The starting design is a nanobody that lies against a Brix domain-containing protein from the TACK group of archaea, touching it with all three CDR loops and part of its framework.

Target sequence: MTILITTSRRTNQRTRRLAKELSWVIPFSIKINRGHMSLDDLRRLMYVKGFSKLIIITSRRGNPCTINFLYPSLKKFEYFLTLEIVGLKLQVDSKTHTILNEIQLRYIGGDKRIFEKLKTFIGEYLYDPLRKNGIKGYLSIREGEGHTILQFEDMDGEPIYPLLKVVLMRNELWC

Starting design: QVQLQESGGGLVQPGGSLRLSCAASGTTIRDYVMGWYRQAPGKERELVASIIDDDLARYAESVEGRFTISRDNVKNTLYLQMNSLKPEDTAMYYCRDLDSDSWGQGTQVTVSS

Here is the predicted structure of the unmutated complex.
């Protein structure tokens, strides 16, 4: 089932870029520009186009803030997972452009709850043979210093961006 | 520069209700991530409820089912409807615009038996 990736309505270039790069590295995902669409407009679009899952990225002071993993229901979206972004490196920061058409999720370390929820939401193994110019890689969940690292990698273990440093959202929404 | 002004606090008995308002000026809040926070004496400020865009709301576990966050885009105002109030809800309540990281001055809610 296809994942739609977008932003909150108020956004910025870097947050839109993260949404785009995620769509390049997560098979069966598509980024759209949010524009003026309401959440109800998004839910209708998802129904018509066959999207079953939504990722919304919020921003704070010109930077990505939270990543929200959502399921549509009849009248609203339901939260499944919210991650606070505490660090980020993009393909644009490293002057690379890589598309993955096949990924395997791997738990190496970090918050196991994040891994289990990502596995449920994204899938443990994904292969989209229709995605052109894509290569095979991993999404590795690793331990960081006070956070969990979401790291895409090629088959040789070399980093593929985006790289995300995240924590489960706390009672304080601090980014 | 966005400016936020809370109102609607007061003294209420347990089981009562209050509706807090947060009037915004200097920008339109329609597209913002907004939230209500509270701080009891001697405690850290905590998230009570947040809202993304139209109505994607999230609540602290301690208030789920009792509080409702909403927004009126015509009046440029954020609301917190607080029902079934408990003494533990006693705190200074603050409105926050996450995008600009702006806070109001707060409105006191006191729930006493």
């Amino acid at each position: 089932m296809t994942i739609l990736i977008t932003t909150s309505r108020r956004t910025n270039q870097r947050t839109r870029r993260l949404a785009k790069e995620l769509s390049w590295v997560i098979p069966f995902s598509i980024k759209i520009n949010r524009g003026h669409m309401s959440l109800d407009d998004l839910r209708r679009l998802m129904y018509v186009k066959g999207f079953s899952k939504l990722i919304i990225i919020t921003s704070r002071r010109g930077n990505p803030c939270t990543i929200n993993f959502l399921y549509p229901s009849l009248k609203k979206f339901e939260y499944f997972l919210t991650l606070e972004i505490v660090g980020l490196k993009l393909q644009v920061d490293s002057k690379t452009h890589t598309i993955l058409n096949e990924i395997q999720l791997r738990y190496i370390g970090g918050d196991k709850r994040i891994f289990e929820k990502l596995k449920t939401f994204i899938g443990e193994y994904l292969y989209d043979p229709l995605r052109k110019n894509g290569i095979k890689g991993y999404l590795s969940i690793r331990e960081g210093e006070g956070h969990t690292i979401l790291q895409f990698e090629d088959m040789d273990g070399e980093p593929i961006y985006p790289l995300l440093k995240v924590v489960l959202m706390r009672n304080e929404l601090w980014c | 520069q966005v400016q936020l002004q809370e109102s609607g606090g007061g003294l209420v008995q347990p089981g009562g209700s209050l509706r807090l308002s947060c009037a915004a000026s200097g920008t339109t809040i329609r597209d913002y991530v907004m939230g209500w926070y509270r701080q009891a004496p001697g405690k850290e400020r905590e998230l009570v409820a947040s809202i993304i865009d139209d109505d994607l709301a999230r609540y602290a576990e301690s208030v789920e089912g009792r509080f409702t966050i909403s927004r009126d885009n015509v009046k440029n105002t954020l609301y917190l409807q607080m029902n079934s109030l408990k003494p533990e809800d006693t705190a200074m309540y603050y409105c926050r615009d996450l995008d600009s990281d702006s806070w109001g001055q707060g409105t006191q809610v006191t729930v006493s038996s």

Numbering runs sequentially along each chain rather than by an antibody scheme. The binder's CDR1 meets the target's loop residues R9 and R10, CDR2 reaches from R9 and R34 to a hydrophobic surface around L70, F77 and Y79, and CDR3 lies beside R10, R60 and R61. All structures here are models, and every binding outcome is a prediction drawn from them rather than a measurement.

## Trial 1: D31T+R96Y+D99W

Predicted affinity for D31T+R96Y+D99W falls far below that of the starting design, which remains the parent sequence. No reliable pose emerges. The binder's D31 and D99 had formed salt bridges with target R9 and R10, and losing both may matter, but the mutations cannot be judged separately.

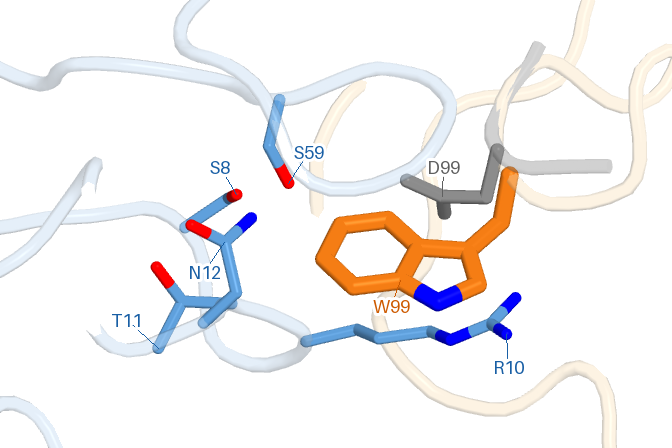
D99W laid onto the earlier pose near target R10 and S59, with the old side chain gray, the new one orange and target residues blue. In every panel, a dashed line is a polar contact in that particular model; the text counts only contacts that most of the models share.

## Trial 2: D55T+L56W+R58M

Given D55T+L56W+R58M, the binder is predicted to bind much worse, and the mutations are dropped. The model cannot place it with confidence. In CDR2, L56 had rested against target L70, F77 and Y79, while R58 hydrogen-bonded to target T82. Tryptophan may crowd that surface, and methionine cannot replace the bond.

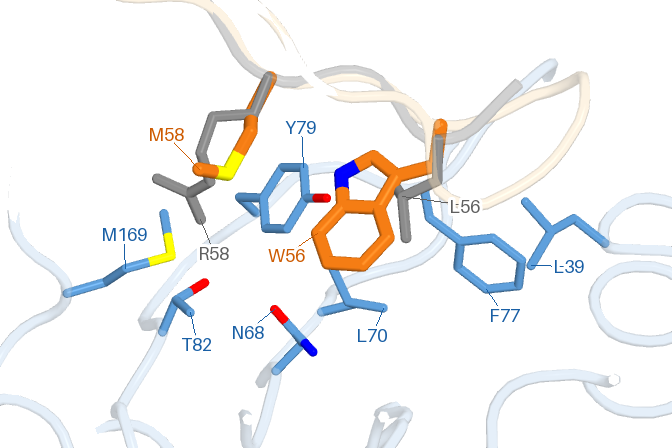
L56W and R58M laid onto the earlier pose, with target L70, F77, Y79 and T82.

## Trial 3: D99E

The D99E variant is expected to gain affinity and becomes the parent sequence. This CDR3 residue keeps its contact with target R10 and its backbone bond to R61, but trades the R10 salt bridge for a hydrogen bond to S59. Glutamate's extra reach may help in this setting.

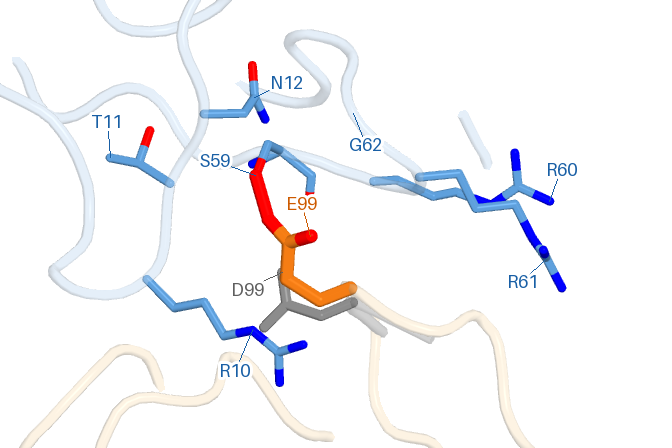
D99E beside target R10, S59 and R61.

## Trial 4: T27S

Variant T27S behaves in the model as an improved binder and is carried forward. Neither residue makes a lasting target contact from this CDR1 position. Elsewhere, binder R45 gains contact with target L173 and binder R58 loses target M169, which does not clearly explain the gain.

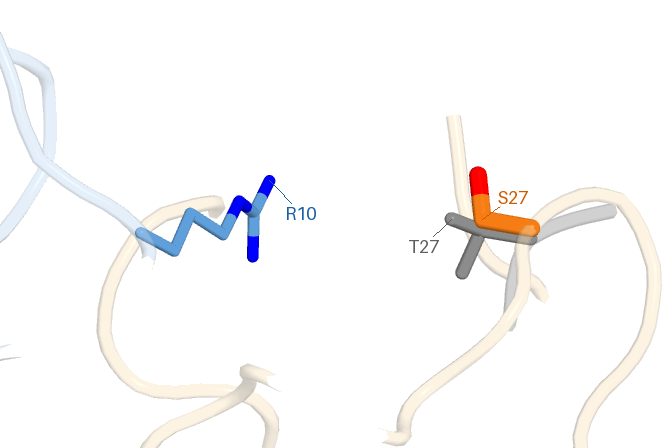
T27S with target R10.

## Trial 5: I52L

With I52L, computed affinity improves, and the mutation is kept. The CDR2 side chain shifts from target T58 to the more hydrophobic I56. Binder L56 and R58 also pick up target L39 and M169 respectively, although binder V33 loses target T58. Leucine's shape may seat the loop more snugly.

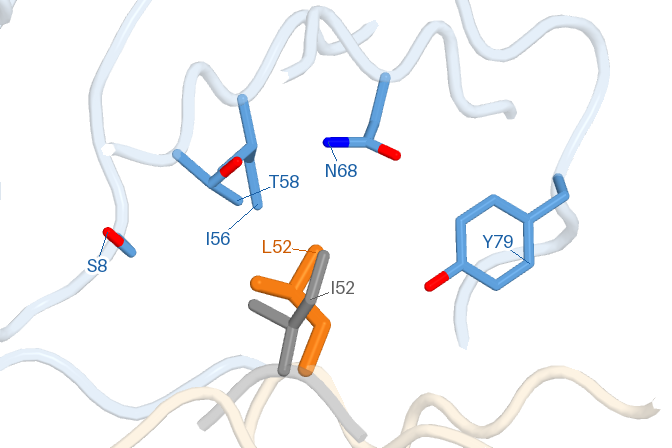
I52L with target I56 and T58.

## Trial 6: D55S

Carrying D55S, the binder is expected to bind far worse, so the parent sequence stands. The CDR2 aspartate had no lasting target contact, and serine only grazes target L39. Binder L56 loses that same leucine, and binder R30 loses its backbone bond to target R9. The aspartate may act indirectly by shaping its loop.

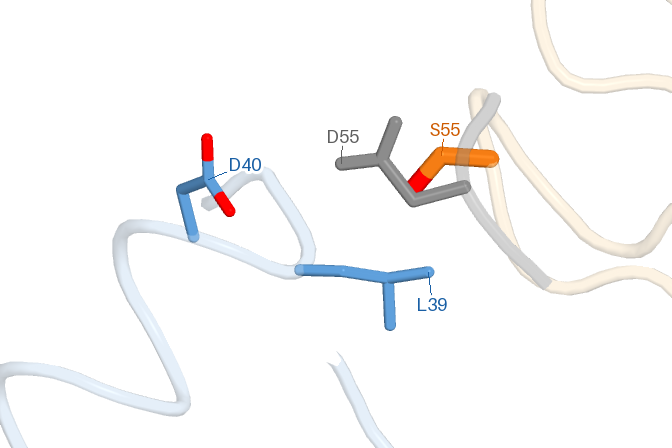
D55S near target L39 and D40.

## Trial 7: S50Y+D53G+D55S

The S50Y+D53G+D55S variant is predicted to lose a great deal of affinity and is discarded. Its pose is unresolved. In CDR2, glycine removes the salt bridges from D53 to target R9 and R34, and tyrosine adds bulk where S50 brushed target W174. D55S is costly by itself, so the effect of the other two is unknown.

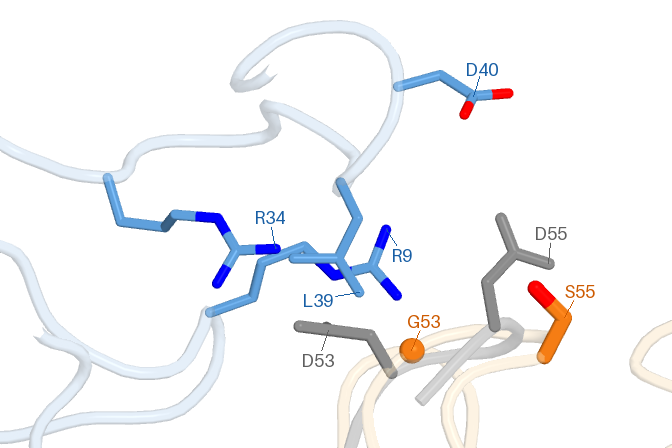
D53G and D55S laid onto the earlier pose, with target R9, R34, L39 and D40.

## Trial 8: Y32D+L98V+S100L

Variant Y32D+L98V+S100L is modelled as an improved binder and becomes the parent sequence. Binder D32 adds a salt bridge to target R10, L100 settles against the same arginine, and V98 touches target L173 where leucine touched C65. Binder S27, T28 and D31 also gain hydrogen bonds to R10, while binder D97 loses its salt bridge there and E99 loses bonds to target S59 and G62. Enclosing R10 plausibly helps, though no single mutation can take the credit.

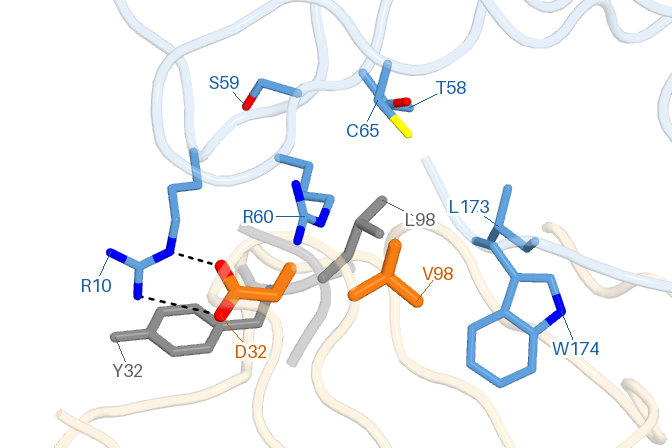
L98V and Y32D with target R10, C65 and L173.

## Trial 9: L56I

Under L56I, predicted affinity diminishes sharply, and leucine stays. Isoleucine touches the same target residues, L39, L70, F77 and Y79, and the only loss is the backbone bond from binder D31 to target R10. Branching nearer the backbone may fit poorly, but the contacts hardly account for so large a drop.

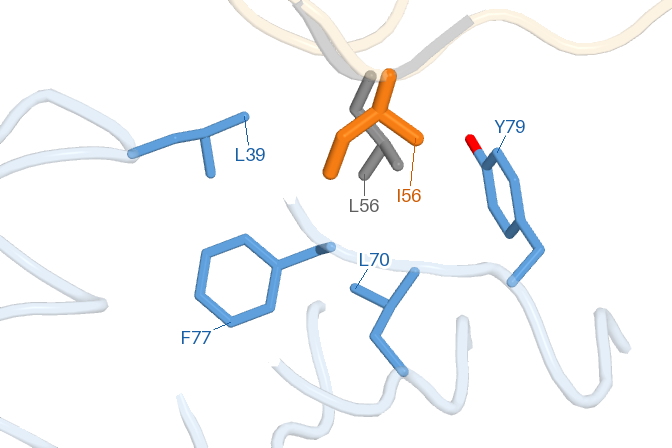
L56I among target L39, L70, F77 and Y79.

## Trial 10: D55E

Given D55E, the binder is predicted to bind worse, and the mutation is not kept. Binder D55 sits near the like charge of target D40, whereas glutamate touches L39 and forms a salt bridge with R43. These seemingly better contacts do not explain the result. Since serine also fares poorly, aspartate's particular geometry may be what matters.

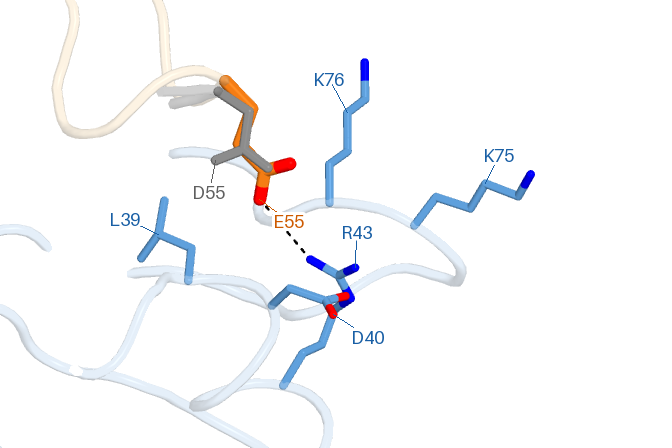
D55E with target L39, D40 and R43.

## Trial 11: D32F+L56Y+E99Y

The D32F+L56Y+E99Y variant is expected to lose much of its affinity, leaving the parent sequence unchanged. No dependable pose is found. The mutations remove binder D32's salt bridge to target R10, enlarge the closely surrounded L56, and replace E99 beside target S8 and S59. Their contributions cannot be separated here.

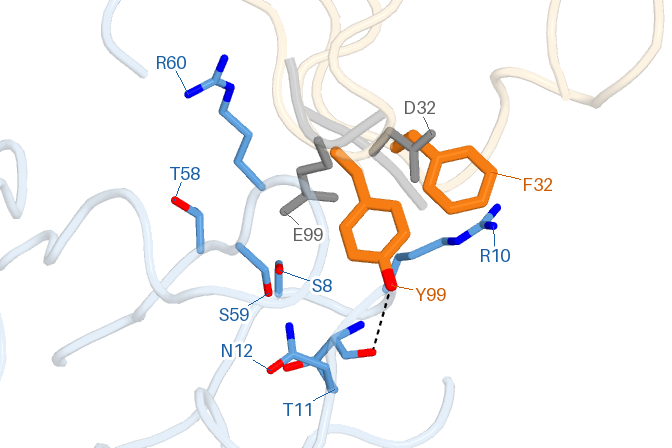
E99Y and D32F with target S8, R10 and S59.

## Trial 12: D31A

Variant D31A behaves in the model as a compromised binder and is set aside. Alanine gives up the salt bridge to target R9 and the backbone bond to R10, which it now scarcely reaches. Binder I29 and D32 find new contacts, but S27, T28 and R30 lose hydrogen bonds, suggesting that the acid holds CDR1 in register.

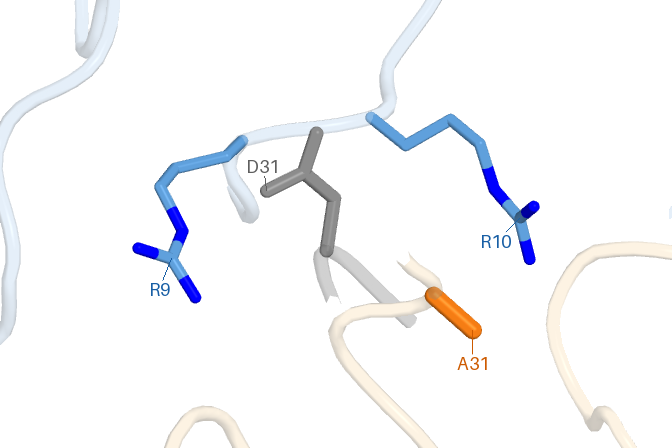
D31A with target R9 and R10.

## Trial 13: D101T

With D101T, computed affinity drops steeply, so aspartate is retained. In CDR3, D101 lies against target R60 and R61 and forms a salt bridge with R60. Threonine touches and hydrogen-bonds to R61 alone. A neutral group apparently cannot stand in for an acid beside these arginines.

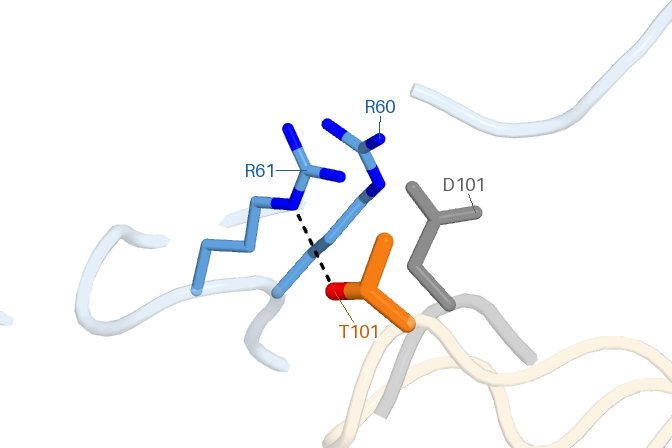
D101T beside target R60 and R61.

## Trial 14: R30D

Carrying R30D, the binder is expected to bind worse, and the parent sequence stands. Either CDR1 residue bonds to target R9 through its backbone, and binder R58 even gains a hydrogen bond to target Y79. The contacts leave the loss unexplained, but an added acid near this basic loop is not automatically favored.

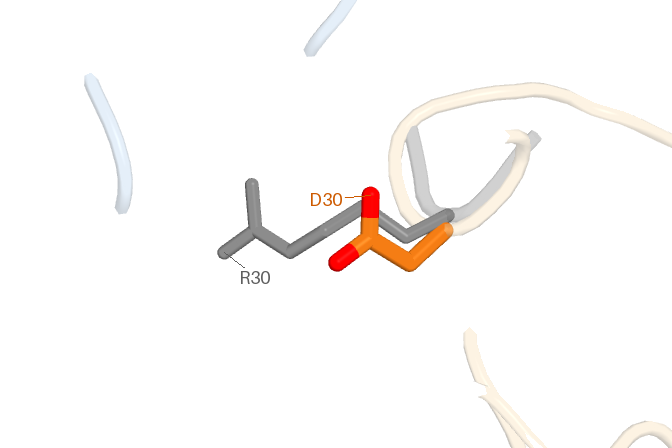
R30D, with no target residue close enough to be drawn.

## Trial 15: R58L

The R58L variant is predicted to lose affinity heavily and is dropped. The binder's arginine spans target Y79, T82 and M169 and hydrogen-bonds to T82, while leucine reaches only Y79. Binder Y37 gains target W174 as binder S27 loses its bond to target R10. Leucine probably lacks the length and polar tip this site needs.

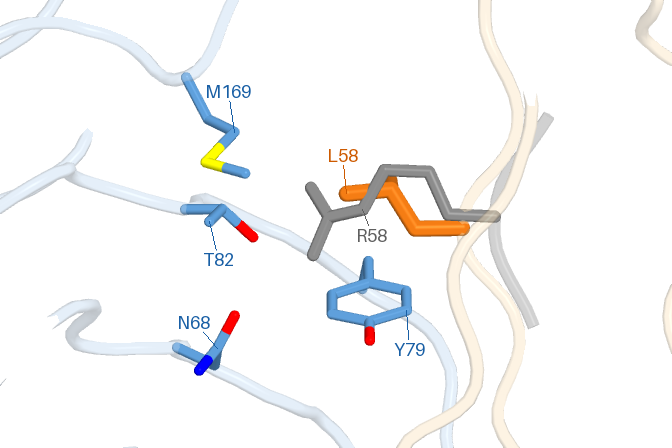
R58L with target Y79, T82 and M169.

## Trial 16: E99D

Variant E99D is modelled as roughly equivalent to the parent sequence, which keeps glutamate. Aspartate loses the bond to target S8 but still touches R10, hydrogen-bonds to S59 and pairs with the R61 backbone. Glutamate's earlier advantage therefore seems to depend on the surrounding sequence.

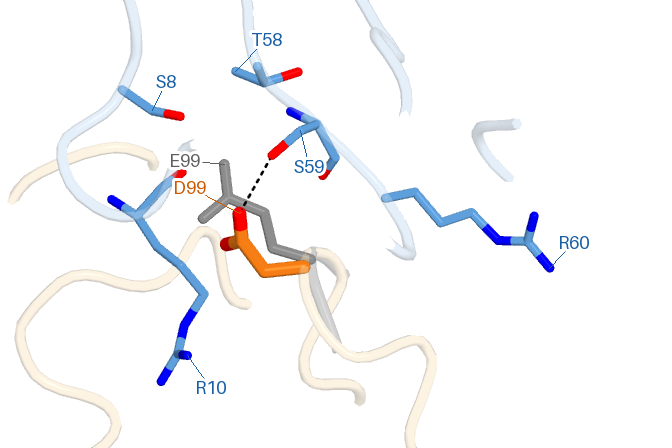
E99D with target S8, R10 and S59.

## Trial 17: R58K

Under R58K, predicted affinity diminishes, and arginine stays. Like leucine, lysine touches only target Y79, losing T82 and M169. Its smaller penalty suggests that charge or length helps, while the full set of contacts may require arginine's broad guanidinium group.

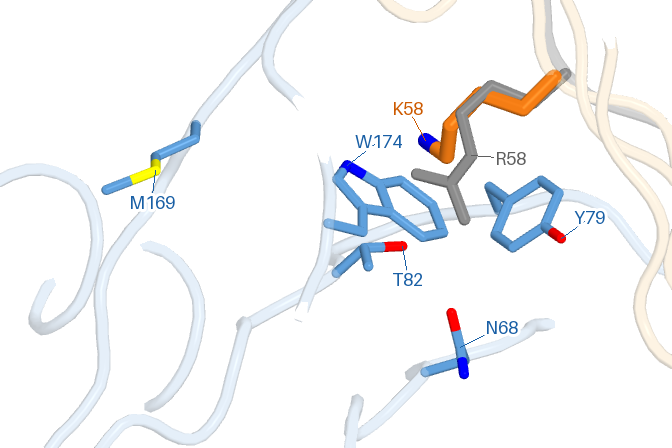
R58K with target Y79, T82 and M169.

## Trial 18: E99Y

Given E99Y, the binder is predicted to bind about as well as the parent sequence, which is retained. Tyrosine keeps contact with target R10 and S59 and the backbone bond to R61. It gains a bond to the backbone of target T11 in place of those to S8 and S59, while binder S27, T28 and D32 lose contacts with R10. This tolerance suggests that the loss in trial 11 involves D32F, L56Y or the combination.

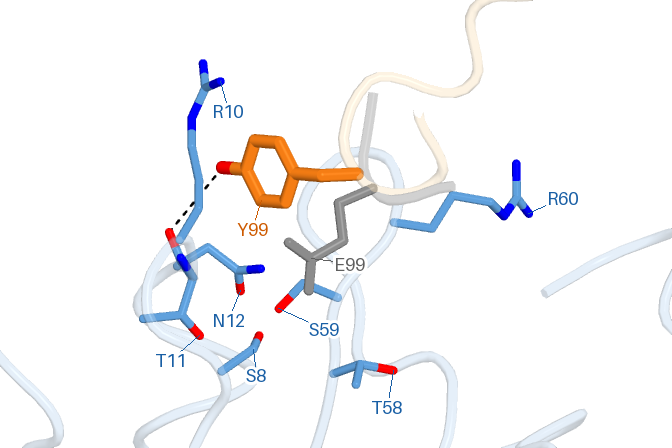
E99Y with target R10, T11 and S59.

## What the target asks of a binder

The best design, reached in trial 8, carries T27S+Y32D+I52L+L98V+D99E+S100L. It has a confidently modelled interface and is predicted to bind far better than the start.

Final design: QVQLQESGGGLVQPGGSLRLSCAASGSTIRDDVMGWYRQAPGKERELVASILDDDLARYAESVEGRFTISRDNVKNTLYLQMNSLKPEDTAMYYCRDVELDSWGQGTQVTVSS

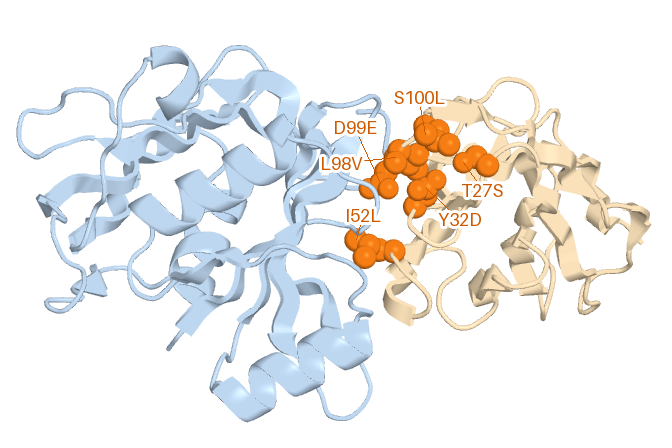
The final complex, with the target pale blue, the binder pale orange and side chains that differ from the start as orange spheres.

The predictions favor acids placed to pair with the target's arginines, most clearly binder D31 with R9 and binder D101 with R60. Binder D32 pairs with target R10 and D53 with target R9 and R34, although neither is tested alone. On the hydrophobic surface, the models favor leucine at binder position 52, against target I56, and at position 56, against target L39, L70, F77 and Y79. Binder position 58 does best with arginine, which reaches target T82 and M169. The predictions also prefer S27, R30 and D55 in the binder, for reasons the contacts leave unclear, while position 99 accepts glutamate, aspartate or tyrosine, each preserving the backbone bond to target R61.

The predictions argue against neutralizing binder D31 or D101, replacing D55 or R58, or changing the shape of L56, where even an isomer is costly. They also caution against adding an acid merely because the target is basic nearby, or assuming that a new salt bridge will raise predicted affinity.